Scientist: How does a small protein grip a surface where greasy patches lie among charged side chains and backbone groups that could just as well bond to water? That is the problem posed by this site on a GNAT family N-acetyltransferase from Dietzia cinnamea.

The target sequence is PAGGGVTALPPRGGHVFVAEQDCPYAEIDDVDADPGTTHLLARGSGGELVATLRVFADDAADGLMHVGRVCTAPSWRGRGIAADLIRRALELCGDRPVEIGAQAHLERWYEQFGFVRCGQDYIDGRIPHLPMRRDLLG

The starting minibinder is MAVRPGDLTLWIFRYDPDKGWVVEIFDGERFRAPSGRRFPPAEPLSVSREEVLRALREFRREVRQ

Here is the predicted structure of the unmutated complex.
Amino acid sequence: PAGGGVTALPPRGGHVFVAEQDCPYAEIDDVDADPGTTHLLARGSGGELVATLRVFADDAADGLMHVGRVCTAPSWRGRGIAADLIRRALELCGDRPVEIGAQAHLERWYEQFGFVRCGQDYIDGRIPHLPMRRDLLG
Amino acid sequence: MAVRPGDLTLWIFRYDPDKGWVVEIFDGERFRAPSGRRFPPAEPLSVSREEVLRALREFRREVRQ
């Protein structure tokens, strides 16, 4: 899960960032290819990919879902598109708990969807992250 | 270009046990519709897993730079 890393290695759900240099980490990983993973993509009228995220079930914790790889093209940021995708992803998850590995500077942004911190900060790549969980029913 | 509900489509890429990888495509109205509002689901279309993963790879590379 996103919050479990004692190592510097990125968690599976938190691969949003390869930013400052060519990263040796896989751009497509085993979770992306897993039949259990659902990808949500927003596309423009010309077919261009504008934003994306993925949704998958935790390997071990029964009922726990993950949302990750939340990305928006730079020229499309600030328009609420990622928020709309997240809301759609949460609808797919239903009442199941959902966990994310959030970049630390986005903590308040994720709170708008009902996520709250559920563990200690960690480093993913070079960026501080924190695990956050949304539990509507507990 | 200005973003309007009709300017974007939502693509849901998932695995169907009977059909393999499929995509469901919803117009922008369905993407931004309030919770509880119902629209007909798009008919699932078979898709190449490779094509979708390639598009994701290219997009993520662009966003990271």

Colleague: The binder pairs its first strand with the target's strand from His39 to Arg43 and lays a helix alongside. All the structures and outcomes we discuss are computed predictions of the interface, not measurements.

Scientist: Take Asp7Phe, Leu8Lys, Trp11Gln and Arg60Lys together. On the target, Asp7 bonds to Ser45 through the backbone, Leu8 touches Trp76 and Ile81, and Trp11 covers Leu41 and Arg43. Arg60 engages Asp32 and the Glu27 backbone.

Colleague: The modelled interaction gets weaker. Phe7 finds target Ile81, but Lys8 leaves that hydrophobic patch and Gln11 stops covering Leu41. Lys60 keeps the Asp32 salt bridge without the Glu27 bond. Any of these losses could contribute.

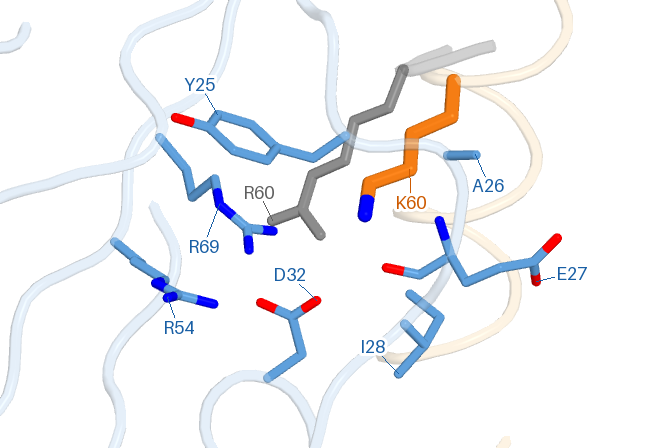
Arg60Lys near target Glu27, Asp32 and Arg69, with the old side chain gray, the new one orange and target residues blue. In every panel, a dashed line is a polar contact in that particular model; only those that persist from model to model count as bonds in the text.

Scientist: What about Ile12Asn? That strand residue rests against target Leu40.

Colleague: It weakens the modelled interaction. Asn12 only grazes Leu40, probably because a polar amide is a poor partner for leucine.

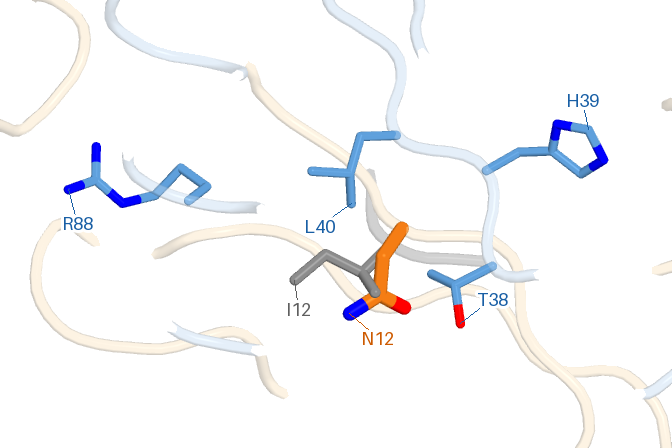
Ile12Asn beside target Thr38, His39 and Leu40.

Scientist: Consider Val3Trp, Arg14Leu, Tyr15Val and Arg49Phe. Val3 skims target Arg79 and Arg14 skims Thr37 and Thr38, while Tyr15 meets Pro35 and Arg49 meets Ala33.

Colleague: The modelled interaction is far weaker. The binder cannot be placed reliably, so there are no contacts to explain why.

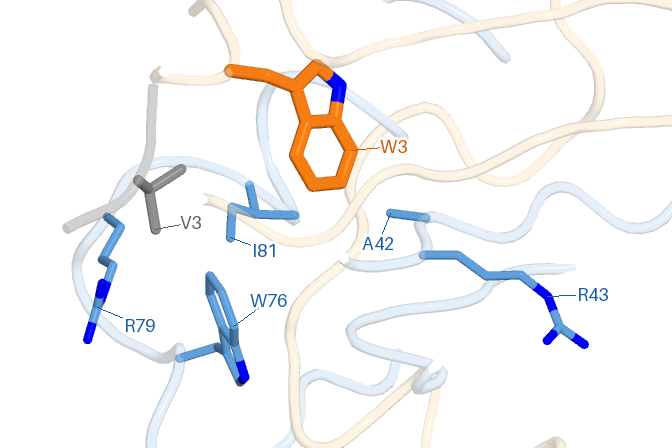
Val3Trp laid onto the earlier design's pose, near target Trp76, Arg79 and Ile81.

Scientist: And Asp7Met, Phe13Trp, Arg57Gln and Arg60Glu? Asp7 and Phe13 bond to the target backbone at Ser45 and His39, Arg57 touches Ile28, and Arg60 holds Glu27 and Asp32.

Colleague: Together they make the modelled interaction much weaker. The backbone bonds at 7 and 13 survive, as does the Ile28 contact, but Glu60 loses both partners. Putting a negative charge beside those acids is a plausible cause, though it is not isolated.

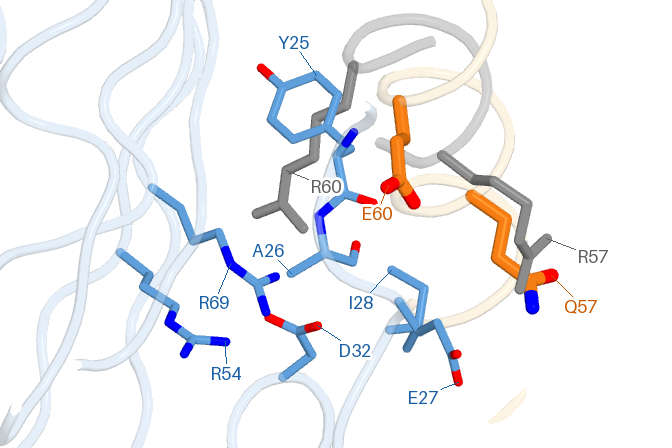
Arg60Glu and Arg57Gln near target Glu27, Ile28 and Asp32.

Scientist: Arg61 forms a salt bridge with target Glu27. What does Arg61His do?

Colleague: The modelled interaction stays about the same, although His61 loses the bridge. Perhaps water competes well for that ion pair. The starting sequence remains the working design.

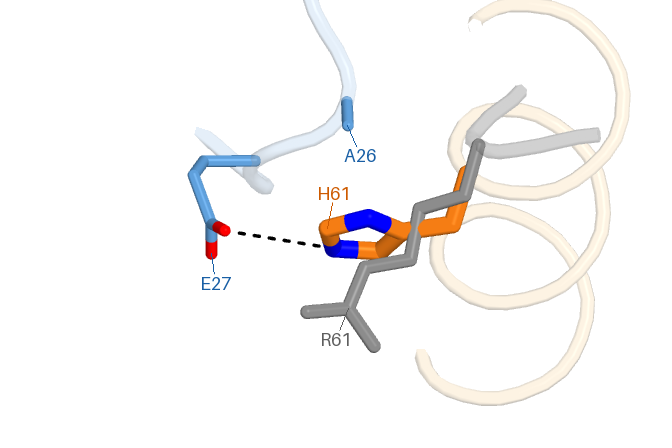
Arg61His beside target Ala26 and Glu27.

Scientist: Then Leu53Arg, where the leucine lies against target Asp32 and Ala33?

Colleague: The modelled interaction weakens. Arg53 touches target Ile28 instead and forms no salt bridge with Asp32. The close fit of leucine seems more useful here than an opposite charge.

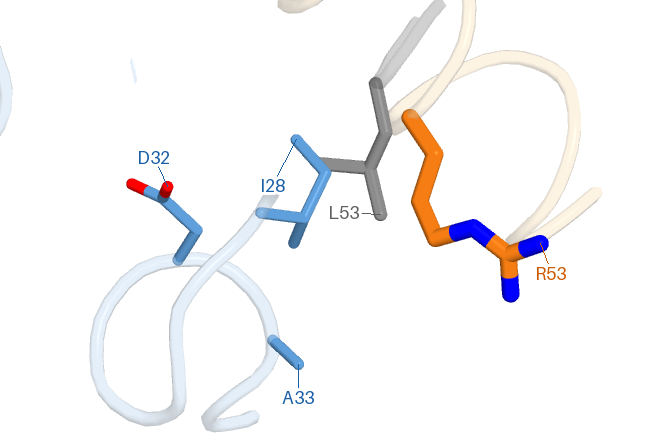
Leu53Arg near target Ile28, Asp32 and Ala33.

Scientist: How about Arg64Phe? Arg64, at the end of the helix, has no consistent partner.

Colleague: The modelled interaction gets stronger, and this becomes the working design. Phe64 settles against the target loop of Cys23, Pro24, Tyr25 and Ala26, where its ring probably buries nonpolar surface that went unused. Binder Arg57 also takes over the Glu27 salt bridge from Arg61.

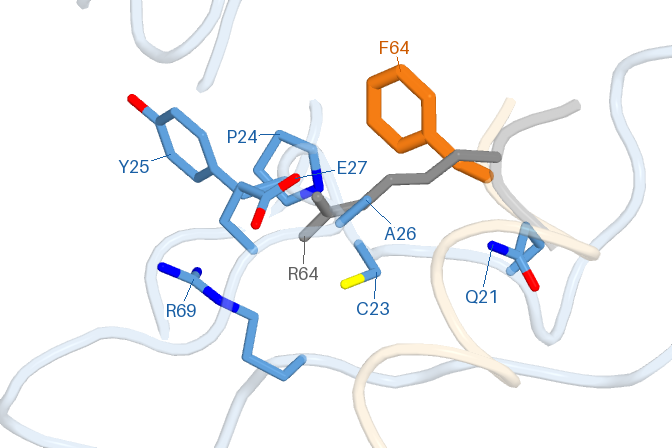
Arg64Phe by target Cys23, Pro24, Tyr25 and Ala26.

Scientist: Now Leu10Pro, Phe13Met, Arg32Glu and Ala55Ser. In the starting design, Leu10 touches target Leu40 and Arg88, Phe13 lies on His39, Arg32 pairs with Asp84, and Ala55 brushes Leu49.

Colleague: The modelled interaction becomes far weaker, with no dependable arrangement of the complex. Proline could disrupt the strand and Glu32 could repel target Asp84, but neither effect is tested alone.

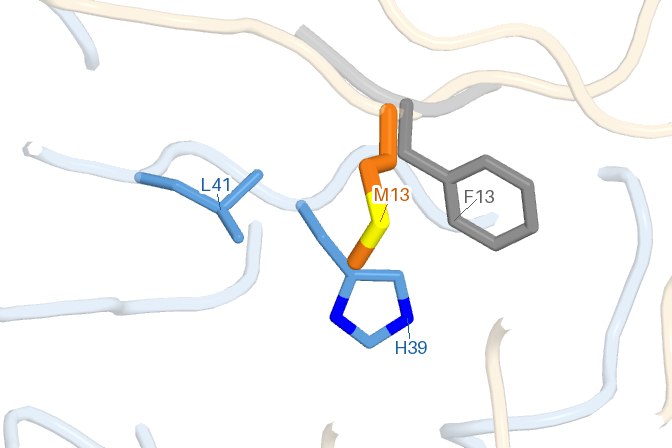
Phe13Met near target His39 and Leu41.

Scientist: What of Phe31Tyr? That loop residue contacts target Asp84 and Leu85.

Colleague: It gives a weaker modelled interaction. Tyr31 keeps Asp84 but loses Leu85, suggesting that the added hydroxyl fits poorly against this partly hydrophobic stretch of helix.

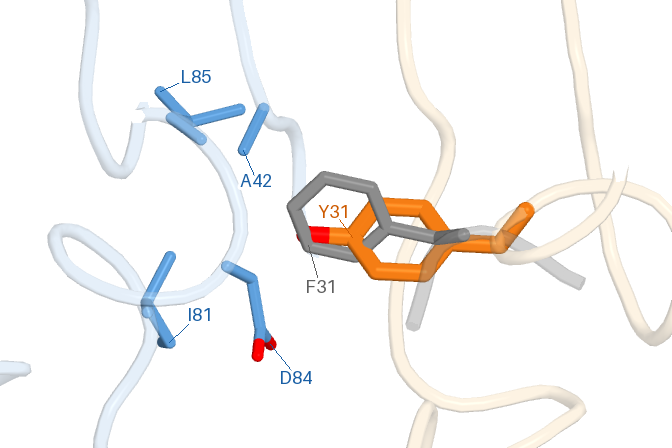
Phe31Tyr beside target Asp84 and Leu85.

Scientist: Suppose we combine Asp7Glu, Leu8Asn, Phe31Gly and Phe59Leu. Asp7 now only skims the target around Ser45. Leu8 covers Trp76 and Ile81, Phe31 meets Asp84 and Leu85, and Phe59 nestles between Leu49 to Thr52 and Cys71 to Ala73.

Colleague: That leaves the modelled interaction much weaker. Positions 7, 8 and 31 all disengage, while Leu59 keeps most of the pocket, missing only target Thr72. The loss of hydrophobic contacts in the loops may be responsible, but the edits cannot be separated.

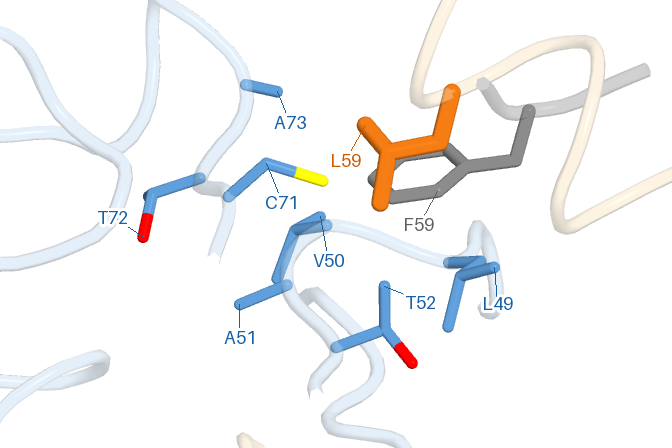
Phe59Leu among target Leu49 to Thr52 and Cys71 to Ala73.

Scientist: And Arg14His, at a strand position touching target Thr38?

Colleague: There is little change in the modelled interaction, and the edit is not kept. His14 touches Thr38 too, so arginine's charge appears unnecessary.

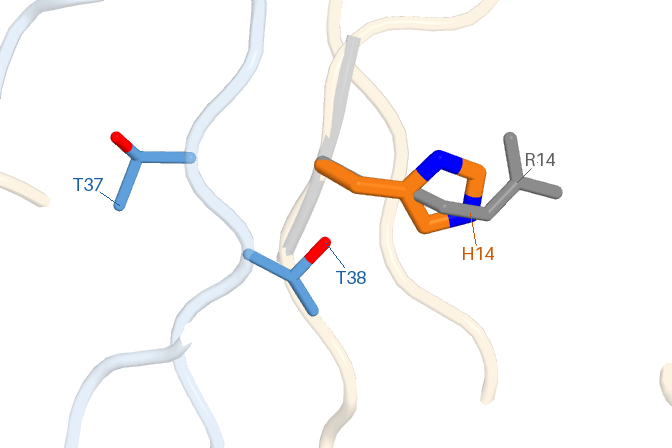
Arg14His beside target Thr37 and Thr38.

Scientist: Gln65 ends the chain and makes no lasting contact. What happens with Gln65Ile?

Colleague: The modelled interaction gets weaker. Ile65 finds no partner either, and binder Leu56, Arg57 and Arg60 each lose a contact. Nothing at position 65 itself explains that.

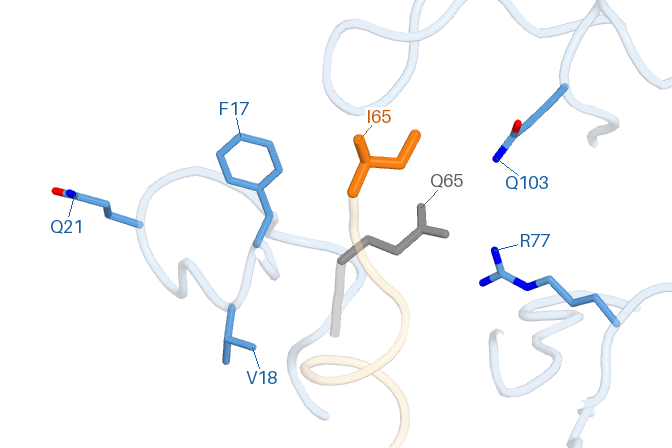
Gln65Ile with target Phe17, Val18, Gln21 and Arg77.

Scientist: Take Val3Asp, Thr9Gln, Phe13Ser and Phe31Val. Val3 touches target Arg79, Thr9 bonds to the Arg43 backbone, Phe13 both bonds to and covers His39, and Phe31 meets Asp84 and Leu85.

Colleague: The modelled interaction weakens sharply. The strand's backbone bonds at 9 and 13 persist, and Ser13 adds a hydrogen bond, but it no longer covers His39. Asp3 disengages and Val31 hardly reaches Asp84. Strand pairing apparently cannot make up for the combined loss of packing.

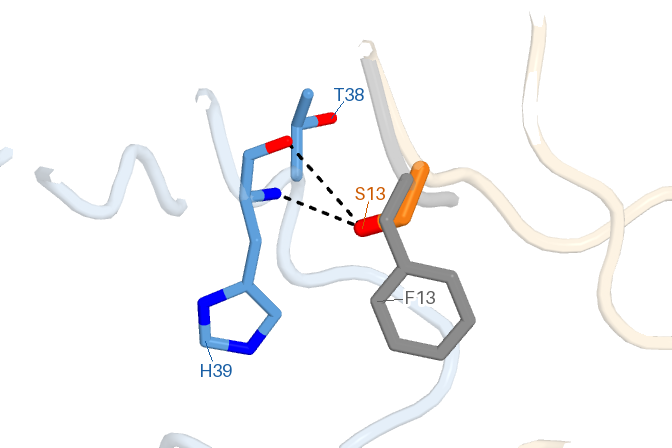
Phe13Ser beside target Thr38 and His39.

Scientist: What about Leu53Ala, again at the leucine against target Asp32 and Ala33?

Colleague: A weaker modelled interaction results. Ala53 loses both contacts and only brushes target Ile28. Since arginine loses them too, leucine's size and nonpolar shape probably suit this spot.

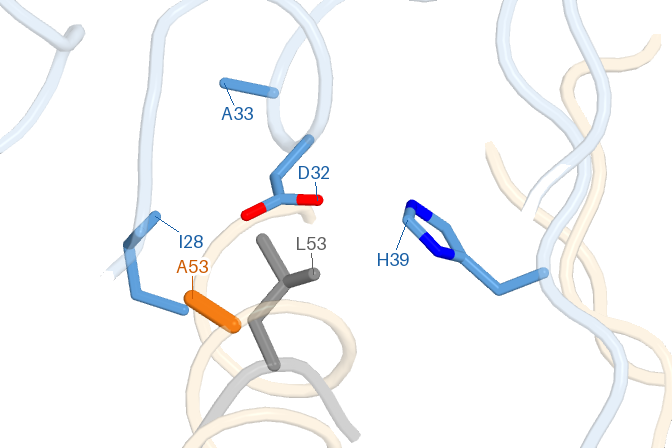
Leu53Ala near target Ile28, Asp32 and Ala33.

Scientist: Consider Met1Pro, Pro5Arg, Gly28Phe and Ser35Arg. The first three have no regular partners, and Ser35 just grazes target Glu91.

Colleague: These strengthen the modelled interaction, and all four enter the working design. Arg5 forms a salt bridge with target Asp84, bonds to the Arg79 backbone and touches Ile81. Phe28 lies against Ala42 and Asp84, with its backbone bonded to Arg88, while binder Phe31 shifts from Asp84 and Leu85 to Arg88. Arg35 pairs with target Asp95, and Pro1 stays unengaged. Complementary charges and extra buried surface probably help, though no single edit can take the credit.

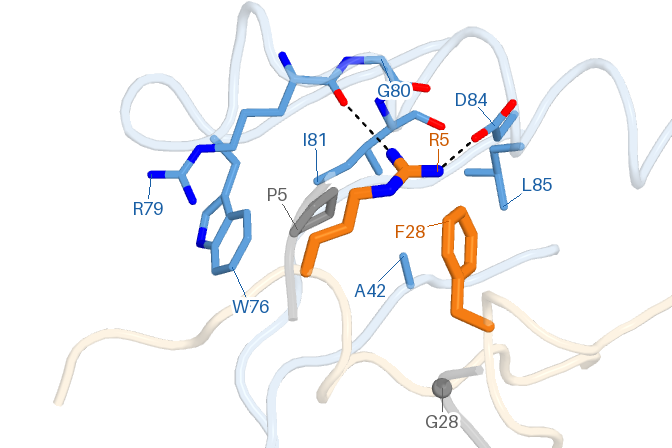
Pro5Arg and Gly28Phe near target Ala42, Arg79, Ile81 and Asp84.

Scientist: Val3 now rests on target Trp76. Does Val3Ile matter?

Colleague: The modelled interaction is essentially unchanged, so valine stays. Ile3 touches the same ring, and its extra carbon seems to add little.

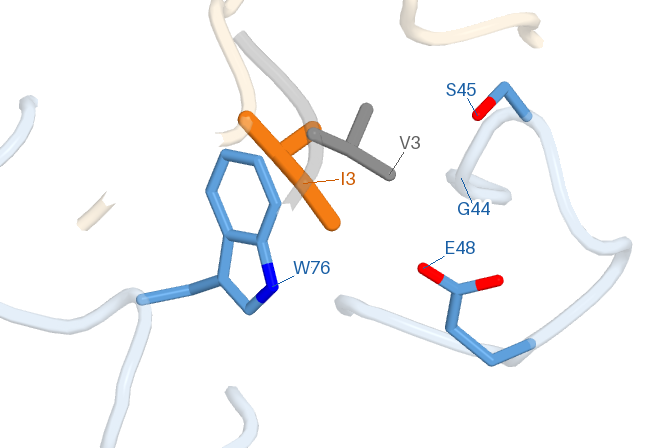
Val3Ile beside target Trp76.

Scientist: And Leu10Asn, Phe31Tyr, Leu56Lys and Phe64Ile? Leu10 lightly touches the target around Leu40 and Leu85, and Phe31 meets Arg88. Leu56 contacts Ile28, His39 and Thr52, and Phe64 covers Cys23, Tyr25 and Ala26.

Colleague: The modelled interaction is far weaker, and no trustworthy pose emerges. Making several hydrophobic positions more polar while removing the ring at 64 could be costly, but that is only an inference.

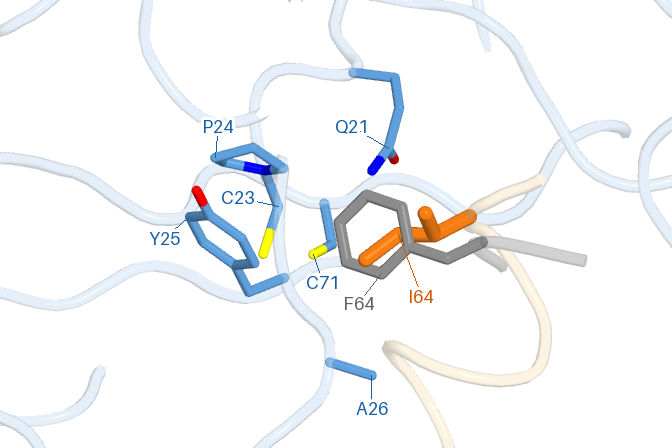
Phe64Ile by target Cys23, Tyr25 and Ala26.

Scientist: Which design comes out best overall?

Colleague: The one carrying Arg64Phe together with Met1Pro, Pro5Arg, Gly28Phe and Ser35Arg. Its interface is confidently predicted, and its modelled interaction is stronger than the start's.

Its sequence is PAVRRGDLTLWIFRYDPDKGWVVEIFDFERFRAPRGRRFPPAEPLSVSREEVLRALREFRREVFQ

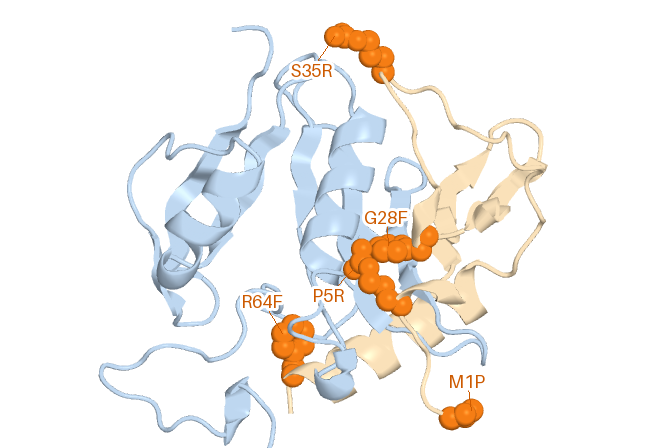
The whole final complex, with the target pale blue, the binder pale orange and side chains that differ from the start as orange spheres.

Scientist: So what does this target want from a binder?

Colleague: The predictions favor a strand paired with target His39 to Arg43 through binder positions 9, 11 and 13, backed by hydrophobic side chains. Isoleucine at 12 has the most direct support, while the rings at 11 and 13 are only changed in groups.

On the helix, they favor leucine at 53 and phenylalanine at 64, against the target loop from Cys23 to Ala26. Leu56, the pocket-filling Phe59 and Arg60, which holds target Glu27 and Asp32, also carry the modelled interface, though none is tested alone. In the loops, the best design keeps hydrophobic Leu8 and Phe31, and adds Phe28 and arginines at 5 and 35 that face target Asp84 and Asp95.

Positions 3, 14 and 61 tolerate the single substitutions tried. The predictions argue against asparagine at 12, arginine or alanine at 53, tyrosine at 31 and isoleucine at 65. Less certainly, they also discourage an acid at 60 and stripping several hydrophobic contacts at once.